# Mutating a nanobody against a DUF3601 domain-containing protein

Target, a DUF3601 domain-containing protein: MQQNNFNDIRIDTGKKIKKIFGNKIRGIEYYDVVEEAGHWSFKIGFFAYDYFYVVFTYELDIIGFSIEVGNGRLISVMNTHNCYSNTDMEAYIRRIVEELELRIPDKYLQTRGWL

Starting nanobody, numbered sequentially along the chain: QVQLVESGGGLVQAGGSLTLSCVASGRTDSINVMGWFRQAPGKEREFVAAIMLIIGSTNYADSVKGRFTISRDDAKNTVYLQMNSLKPEETAVYYCAAKKGFYLSTEPEKYDYWGQGTQVTVSS

Structure prediction before any mutation:
Amino acid sequence: MQQNNFNDIRIDTGKKIKKIFGNKIRGIEYYDVVEEAGHWSFKIGFFAYDYFYVVFTYELDIIGFSIEVGNGRLISVMNTHNCYSNTDMEAYIRRIVEELELRIPDKYLQTRGWL
Amino acid sequence: QVQLVESGGGLVQAGGSLTLSCVASGRTDSINVMGWFRQAPGKEREFVAAIMLIIGSTNYADSVKGRFTISRDDAKNTVYLQMNSLKPEETAVYYCAAKKGFYLSTEPEKYDYWGQGTQVTVSS
Repeated sequence: MQQNNFNDIRIDTGKKIKKIFGNKIRGIEYYDVVEEAGHWSFKIGFFAYDYFYVVFTYELDIIGFSIEVGNGRLISVMNTHNCYSNTDMEAYIRRIVEELELRIPDKYLQTRGWL
Repeated sequence: QVQLVESGGGLVQAGGSLTLSCVASGRTDSINVMGWFRQAPGKEREFVAAIMLIIGSTNYADSVKGRFTISRDDAKNTVYLQMNSLKPEETAVYYCAAKKGFYLSTEPEKYDYWGQGTQVTVSS
């Protein structure tokens, strides 16, 4: 995989997360970037709804969103196995928004103007 | 800018306990993680613990898990490090640090603000 293509995936994914979540998230950070022969991975972390720390993981075309529950432990937002190359990323991220909001009390979302 | 002031360091016998405090002042609404690092003579600064101020999520170095506890006050401008079962190798200057982002990073270069440090000496 060419470095520009890998960096494009990372940057593009971050932009789509920012675009689709809007003001519901802050503090987008990239970490655990690995670029070794034939092994590419990265994480995008962000604070969502002032309620969850959420992590997007990309490893060798496999993607997923998880909620961080302390000490680096992650719980998947959706029990699906998606590949970046076969996923409509905007539709996928919009589904993640819905799934996260289902885990947050409606009154909390209303108080912050997100419902 | 944010200023960080540590307190609570001192001399303690091995197996003993200390509580460190760090008070943040200034533009504290701009920080979201506070943590502790330590530096023994001739060594690099190493991660001890961090806490996300809003939701209280924590991260600990493996060497201190189960013995140290990081916590925060209600105003989220003071953090504490309760250190139990202290070992002589934990003798070091302990530094408070803060960052604007939310990732509970173990890397010192990711932290934006630093205190002056407080000495902890654990005698055998």

None of these binders was made or tested, so every structure and binding effect is a prediction.

1. On a first look, S57I+F102S is predicted to hurt binding badly. Binder S57, in CDR2, has no steady contact to lose. But F102, in CDR3, packs against target R26, G27, F47 and Y53 while its backbone hydrogen-bonds to target E29. The variant has no reliable pose, so we cannot see what replaces these contacts. The starting sequence remains the working design.

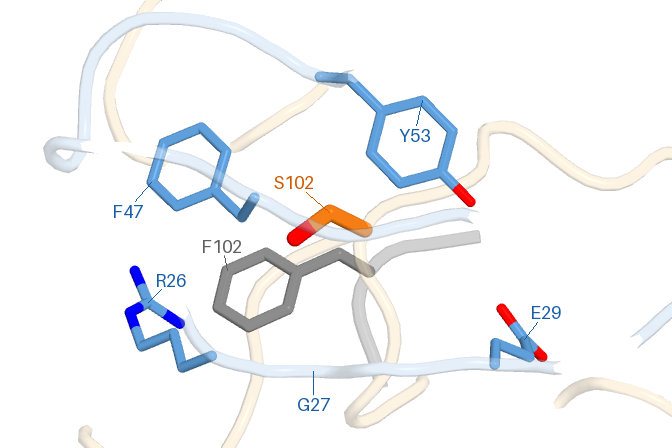
F102S near target R26, G27, E29, F47 and Y53, with the old side chain gray, the new one orange and target residues blue. The close-ups each come from a single predicted structure, whose polar contacts are dashed; the discussion ignores those that don't recur across predictions.

2. For this binder, T58S+F102S greatly hinders predicted binding. Binder T58, in CDR2, only grazes target N71, and again no dependable pose emerges. The mutation shared with variant 1 is F102S, suggesting that the starting sequence relies on that ring's packing, although neither variant isolates it.

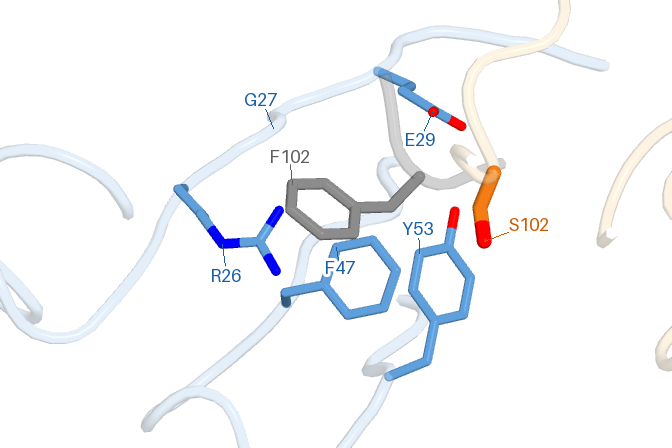
F102S beside target R26, G27, E29, F47 and Y53.

3. It seems that T58S+Y103H is favorable to modelled binding. Binder S58 forms a backbone-to-backbone hydrogen bond with target N71. In CDR3, H103 keeps the tyrosine's backbone bond to target E29 and its packing on target Y31, using a smaller ring. The new bond may contribute, but the credit cannot be divided. This becomes the working design.

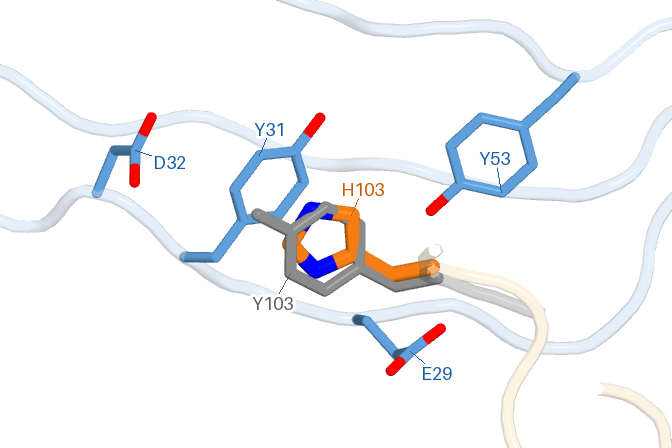
Y103H among target E29, Y31, D32 and Y53.

4. With I55V+F102W, predicted binding goes down steeply. Valine shortens a CDR2 side chain that rests on target F47, while tryptophan enlarges the CDR3 ring touching the same residue. No trustworthy pose results. Lost packing or crowding could be responsible, and both mutations are dropped.

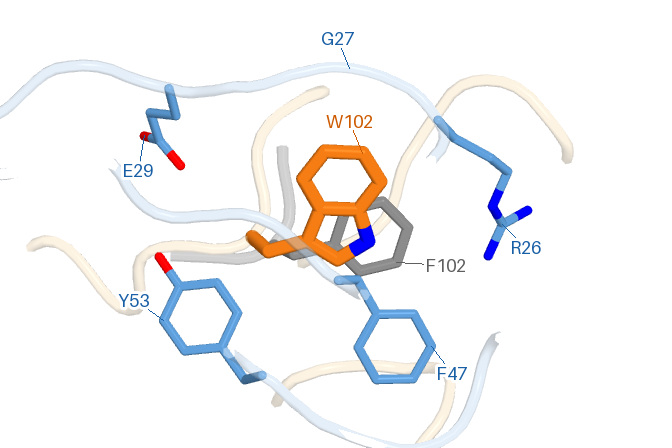
F102W with target R26, G27, E29, F47 and Y53.

5. I54F+F102K is expected to weaken the complex greatly. Binder I54, in CDR2, also lies against target F47, so two contacts with that ring change together. Lysine would bring positive charge to a largely aromatic patch near target R26, plausibly a poor match, but the pose is too uncertain to confirm this.

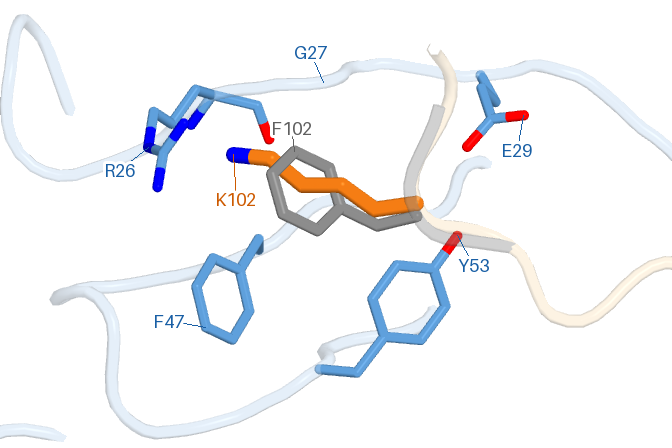
F102K, laid onto the earlier design's pose, near target R26, G27, E29, F47 and Y53.

6. G101R+F102L, placed in the working design, shifts predicted binding sharply for the worse. Binder G101, in CDR3, only brushes target E29. Arginine could in principle pair with that acid, and leucine keeps position 102 hydrophobic, yet no credible pose appears. The loop may need glycine's small size or flexibility.

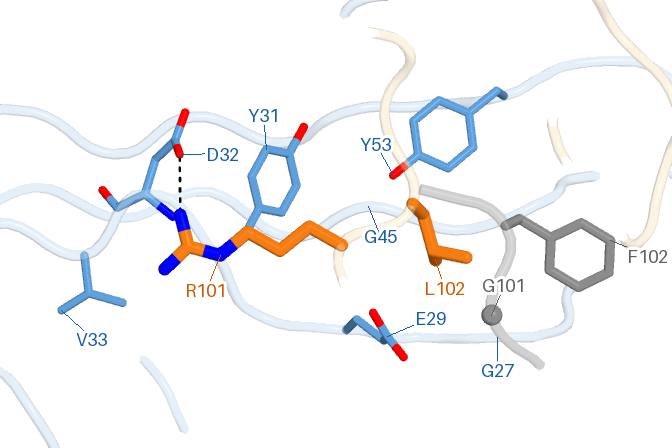
G101R+F102L amid target G27, E29, Y31, D32, V33, G45 and Y53.

7. At a glance, I54L+S58T looks binding-neutral in the prediction. Leucine packs on target F47 as isoleucine does, and threonine keeps the backbone bond to target N71. That bond therefore does not require serine, which hints that Y103H matters in variant 3. The working design is unchanged.

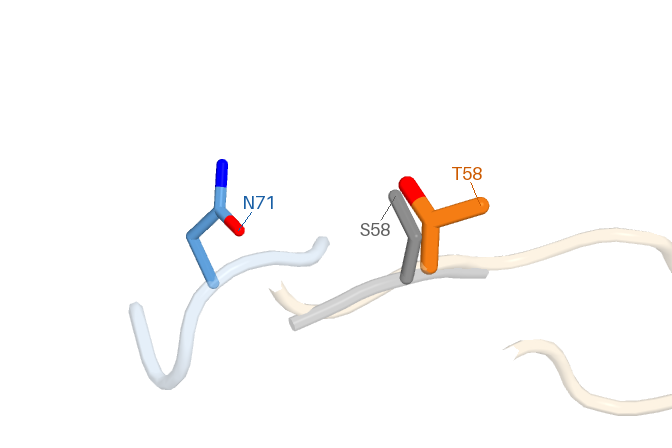
S58T next to target N71.

8. For this binder, N32E+I55Y+S58T hinders predicted binding. In CDR1, E32 turns a glancing contact with target R26 into a salt bridge. Binder Y55 extends its packing from target F47 to F52 and Y53, and both it and binder S57 hydrogen-bond to target E68. However, binder M52 leaves target F47, and position 58 loses its bond to target N71. These losses may outweigh the additions, and the variant is set aside.

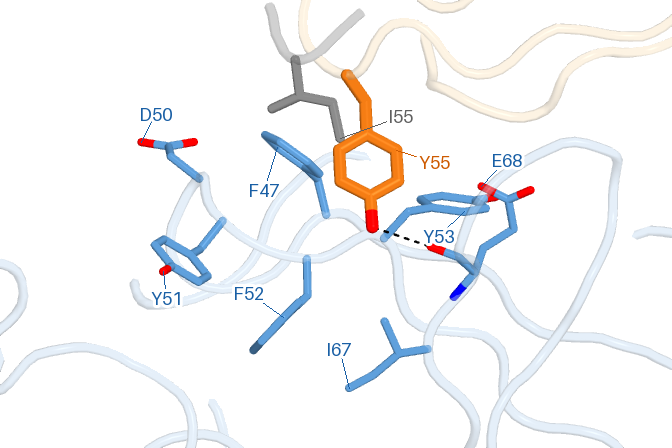
I55Y alongside target F47, D50, Y51, F52, Y53, I67 and E68.

9. S57I+F102S+S105T appears favorable to predicted binding. Binder I57 now packs on target V69. S102 gives up target R26 but keeps the other contacts of F102, and its hydroxyl allows new hydrogen bonds to target Y53 and the G27 backbone. Binder N32 settles on target F47, and binder I54 reaches target R26 and D50. T105, in CDR3, has no steady contact, like the serine before it.

   Compare variant 1, where S57I+F102S fares so poorly. The difference is the presence of S58, H103 and T105, so the value of that pair evidently depends on its surroundings. All three mutations join the working design.

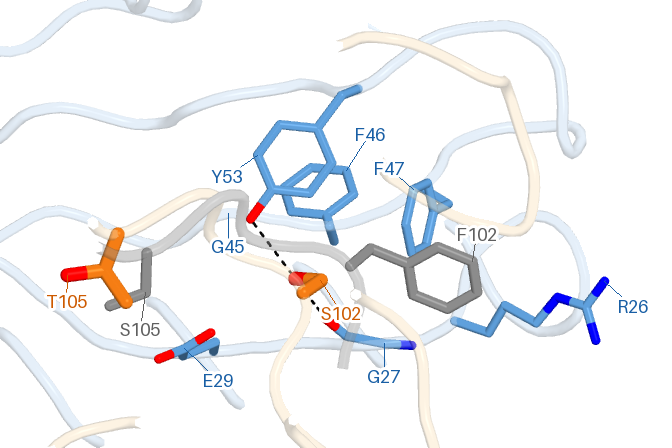
F102S+S105T with target R26, G27, E29, G45, F46, F47 and Y53.

10. With I57N+G101K, modelled binding goes down a long way. Binder N57 trades packing on target V69 for a hydrogen bond to the target's E68 backbone. K101 lies against target E29 without a salt bridge and bonds to the target's Y30 backbone. Binder H103 gains contacts, but binder N32 and I54 lose those acquired in variant 9. As in variant 6, a long side chain at 101 may disturb the fit.

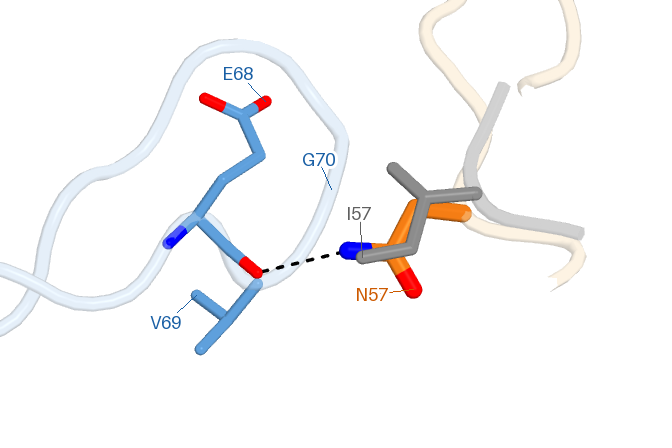
I57N beside target E68, V69 and G70.

11. I57V+N59L is expected to strengthen the complex. Binder V57 only skims target E68, V69 and G70, while L59, also in CDR2, packs on target N71 as asparagine does. Binder H103 adds a hydrogen bond to target E29 and packing on target Y53. Those additions also occur in variant 10, so the contacts alone do not explain the gain. Both mutations are carried forward.

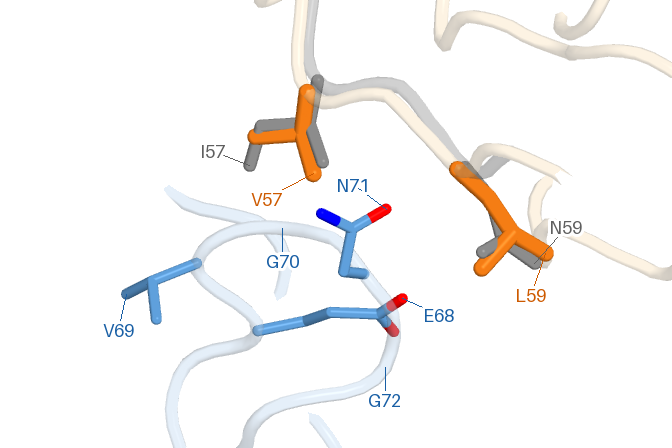
I57V+N59L along target E68, V69, G70, N71 and G72.

12. Placed in the working design, I55K+L59T shifts predicted binding very unfavorably. By now binder I55 covers target F47 and D50 through Y53. Lysine keeps only the F47 packing, adding a bond to the target's Y51 backbone and a salt bridge with target E68. Binder T59 loses target N71, the backbone bonds from binder S58 and Y60 to N71 vanish, and binder S102 loses its bond to target Y53. New CDR1 bonds to target R26 apparently cannot compensate.

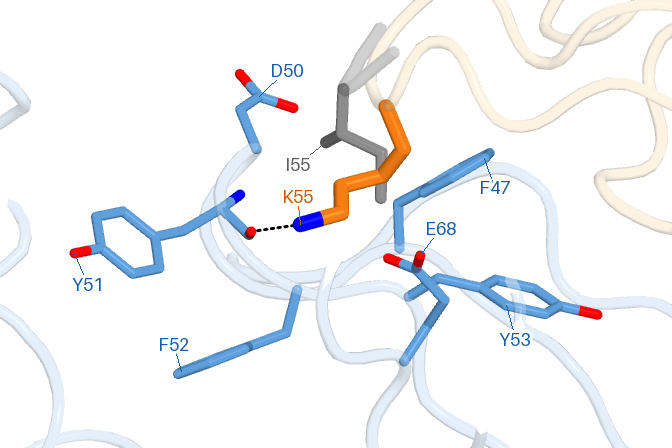
I55K near target F47, D50, Y51, F52, Y53 and E68.

13. In brief, K99Q+H103F is predicted to hurt binding severely. Binder K99, in CDR3, forms a salt bridge with target E29, and the H103 side chain hydrogen-bonds to the same acid. Glutamine lacks the charge and phenylalanine has no side-chain donor. No reliable pose remains, plausibly because E29 loses both partners at once.

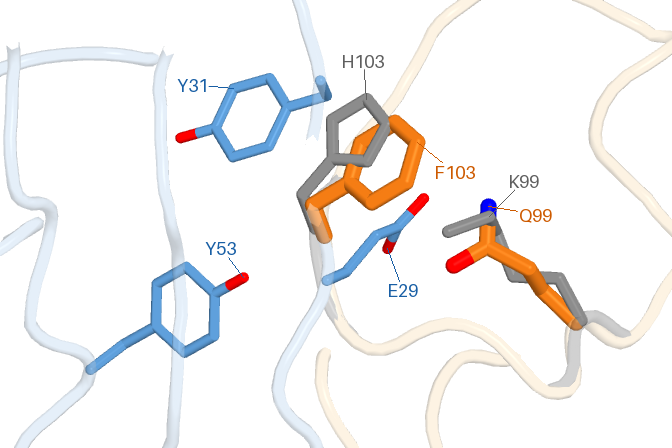
K99Q+H103F, laid onto the earlier design's pose, by target E29, Y31 and Y53.

14. For this binder, N32V+I55W+L59T strongly hinders modelled binding. Binder V32 packs on target G27 and F47. W55 bonds to target E68 but covers only F47 and Y51 of its former patch. Despite new bonds from binder D29 and S102, the hold on target N71 and the S102 bond to target Y53 disappear, as in variant 12. Both variants carry L59T, making it a suspect, though both also replace I55.

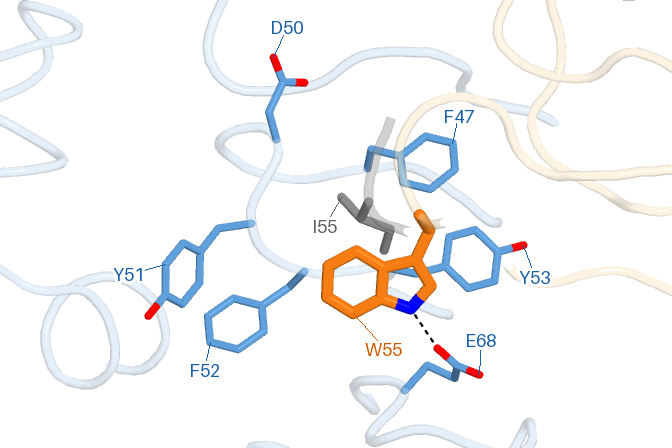
I55W with target F47, D50, Y51, F52, Y53 and E68.

15. It seems that I55H+L104S is highly unfavorable to predicted binding. Binder L104, in CDR3, has only a faint contact with target E68, whereas I55 packs broadly. A polar ring may suit that mostly aromatic patch poorly, but with no dependable pose, a role for L104 in supporting its loop cannot be excluded.

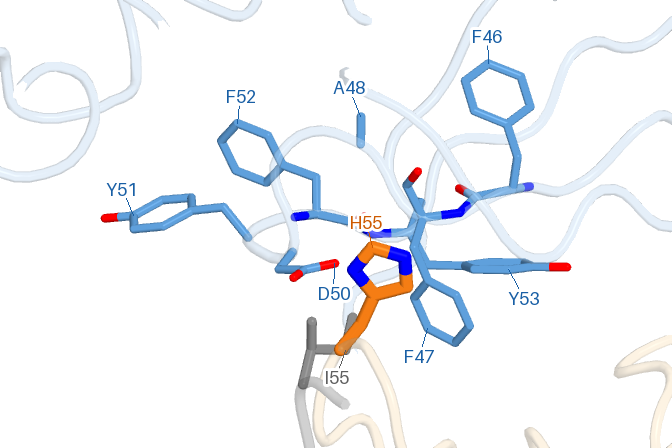
I55H, laid onto the earlier design's pose, among target F46, F47, A48, D50, Y51, F52 and Y53.

16. With I54R+L59H, computed binding goes down markedly. Binder H59 still packs on target N71. R54 gains a salt bridge with target D50 but sits close to the like charge of target R26. Binder M52 picks up target E68, yet it and binder N32 lose target F47, and binder I55 loses target D50. Repulsion and loosened packing probably cost more than the bridge provides.

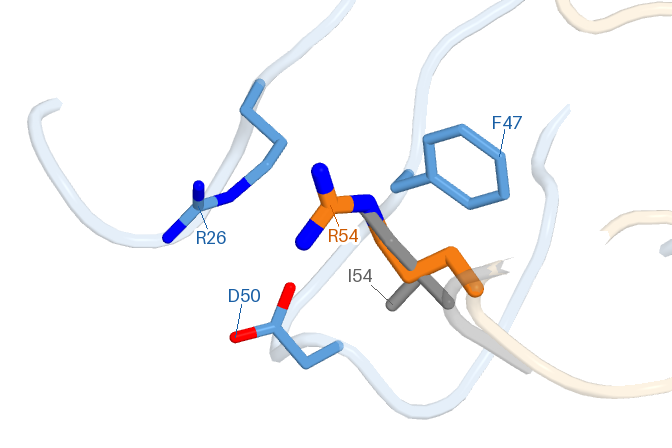
I54R near target R26, F47 and D50.

17. S58T+S102H is expected to weaken the complex substantially. Binder T58 keeps the backbone bond to target N71. H102 retains the packing and the backbone bond to target E29, but lacks serine's hydrogen bonds to target G27 and Y53. Binder N32 loses target F47, and binder I54 loses target R26 and D50. Since S58T is tolerated in variant 7, histidine is the likelier cause.

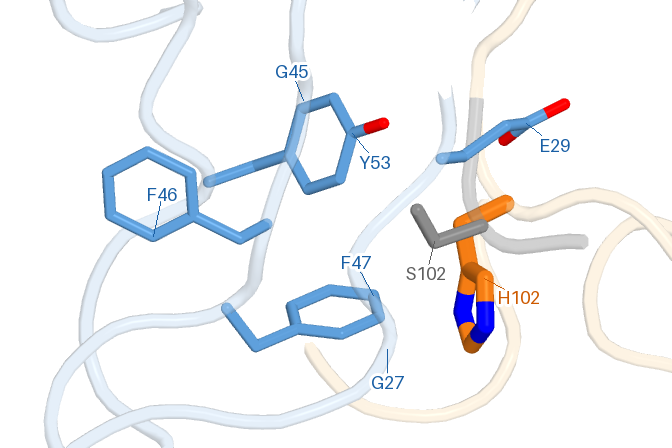
S102H amid target G27, E29, G45, F46, F47 and Y53.

The best design overall is variant 11, which carries S57V+T58S+N59L+F102S+Y103H+S105T. It has a confidently modelled interface and is predicted to bind far better than the start.

Final sequence: QVQLVESGGGLVQAGGSLTLSCVASGRTDSINVMGWFRQAPGKEREFVAAIMLIIGVSLYADSVKGRFTISRDDAKNTVYLQMNSLKPEETAVYYCAAKKGSHLTTEPEKYDYWGQGTQVTVSS

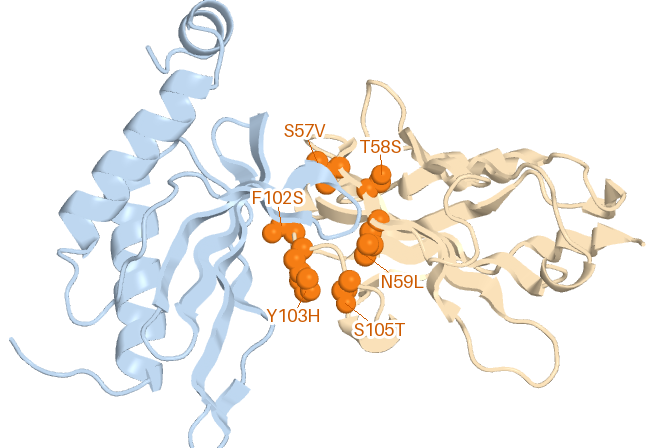
The final complex, with the target pale blue, the binder pale orange and side chains that differ from the start as orange spheres.

The predictions favor a binder that holds three parts of this target. Around target F47 and Y53, they favor aliphatic packing from binder M52, I54 and I55, supported by N32. Leucine appears tolerated at 54, while every variant replacing I55 fares worse, always alongside other mutations.

Around target E29, they favor a positive charge at binder 99, glycine at 101 and a hydrogen-bonding ring such as histidine at 103. At binder 102, serine offers bonds to target G27 and Y53, but it is favored only in designs that also carry S58, H103 and T105.

At target N71, they favor backbone bonds from binder 58 and 60, with packing from L59 and framework K65. A modest hydrophobic side chain suits nearby binder 57.

The predictions argue against long basic side chains at binder 54, 55 and 101, bulky rings at 55, threonine at 59, and removing both side-chain partners of target E29. Above all, they disfavor gaining a peripheral salt bridge at the expense of the packing around target F47 or the backbone bonds to target N71.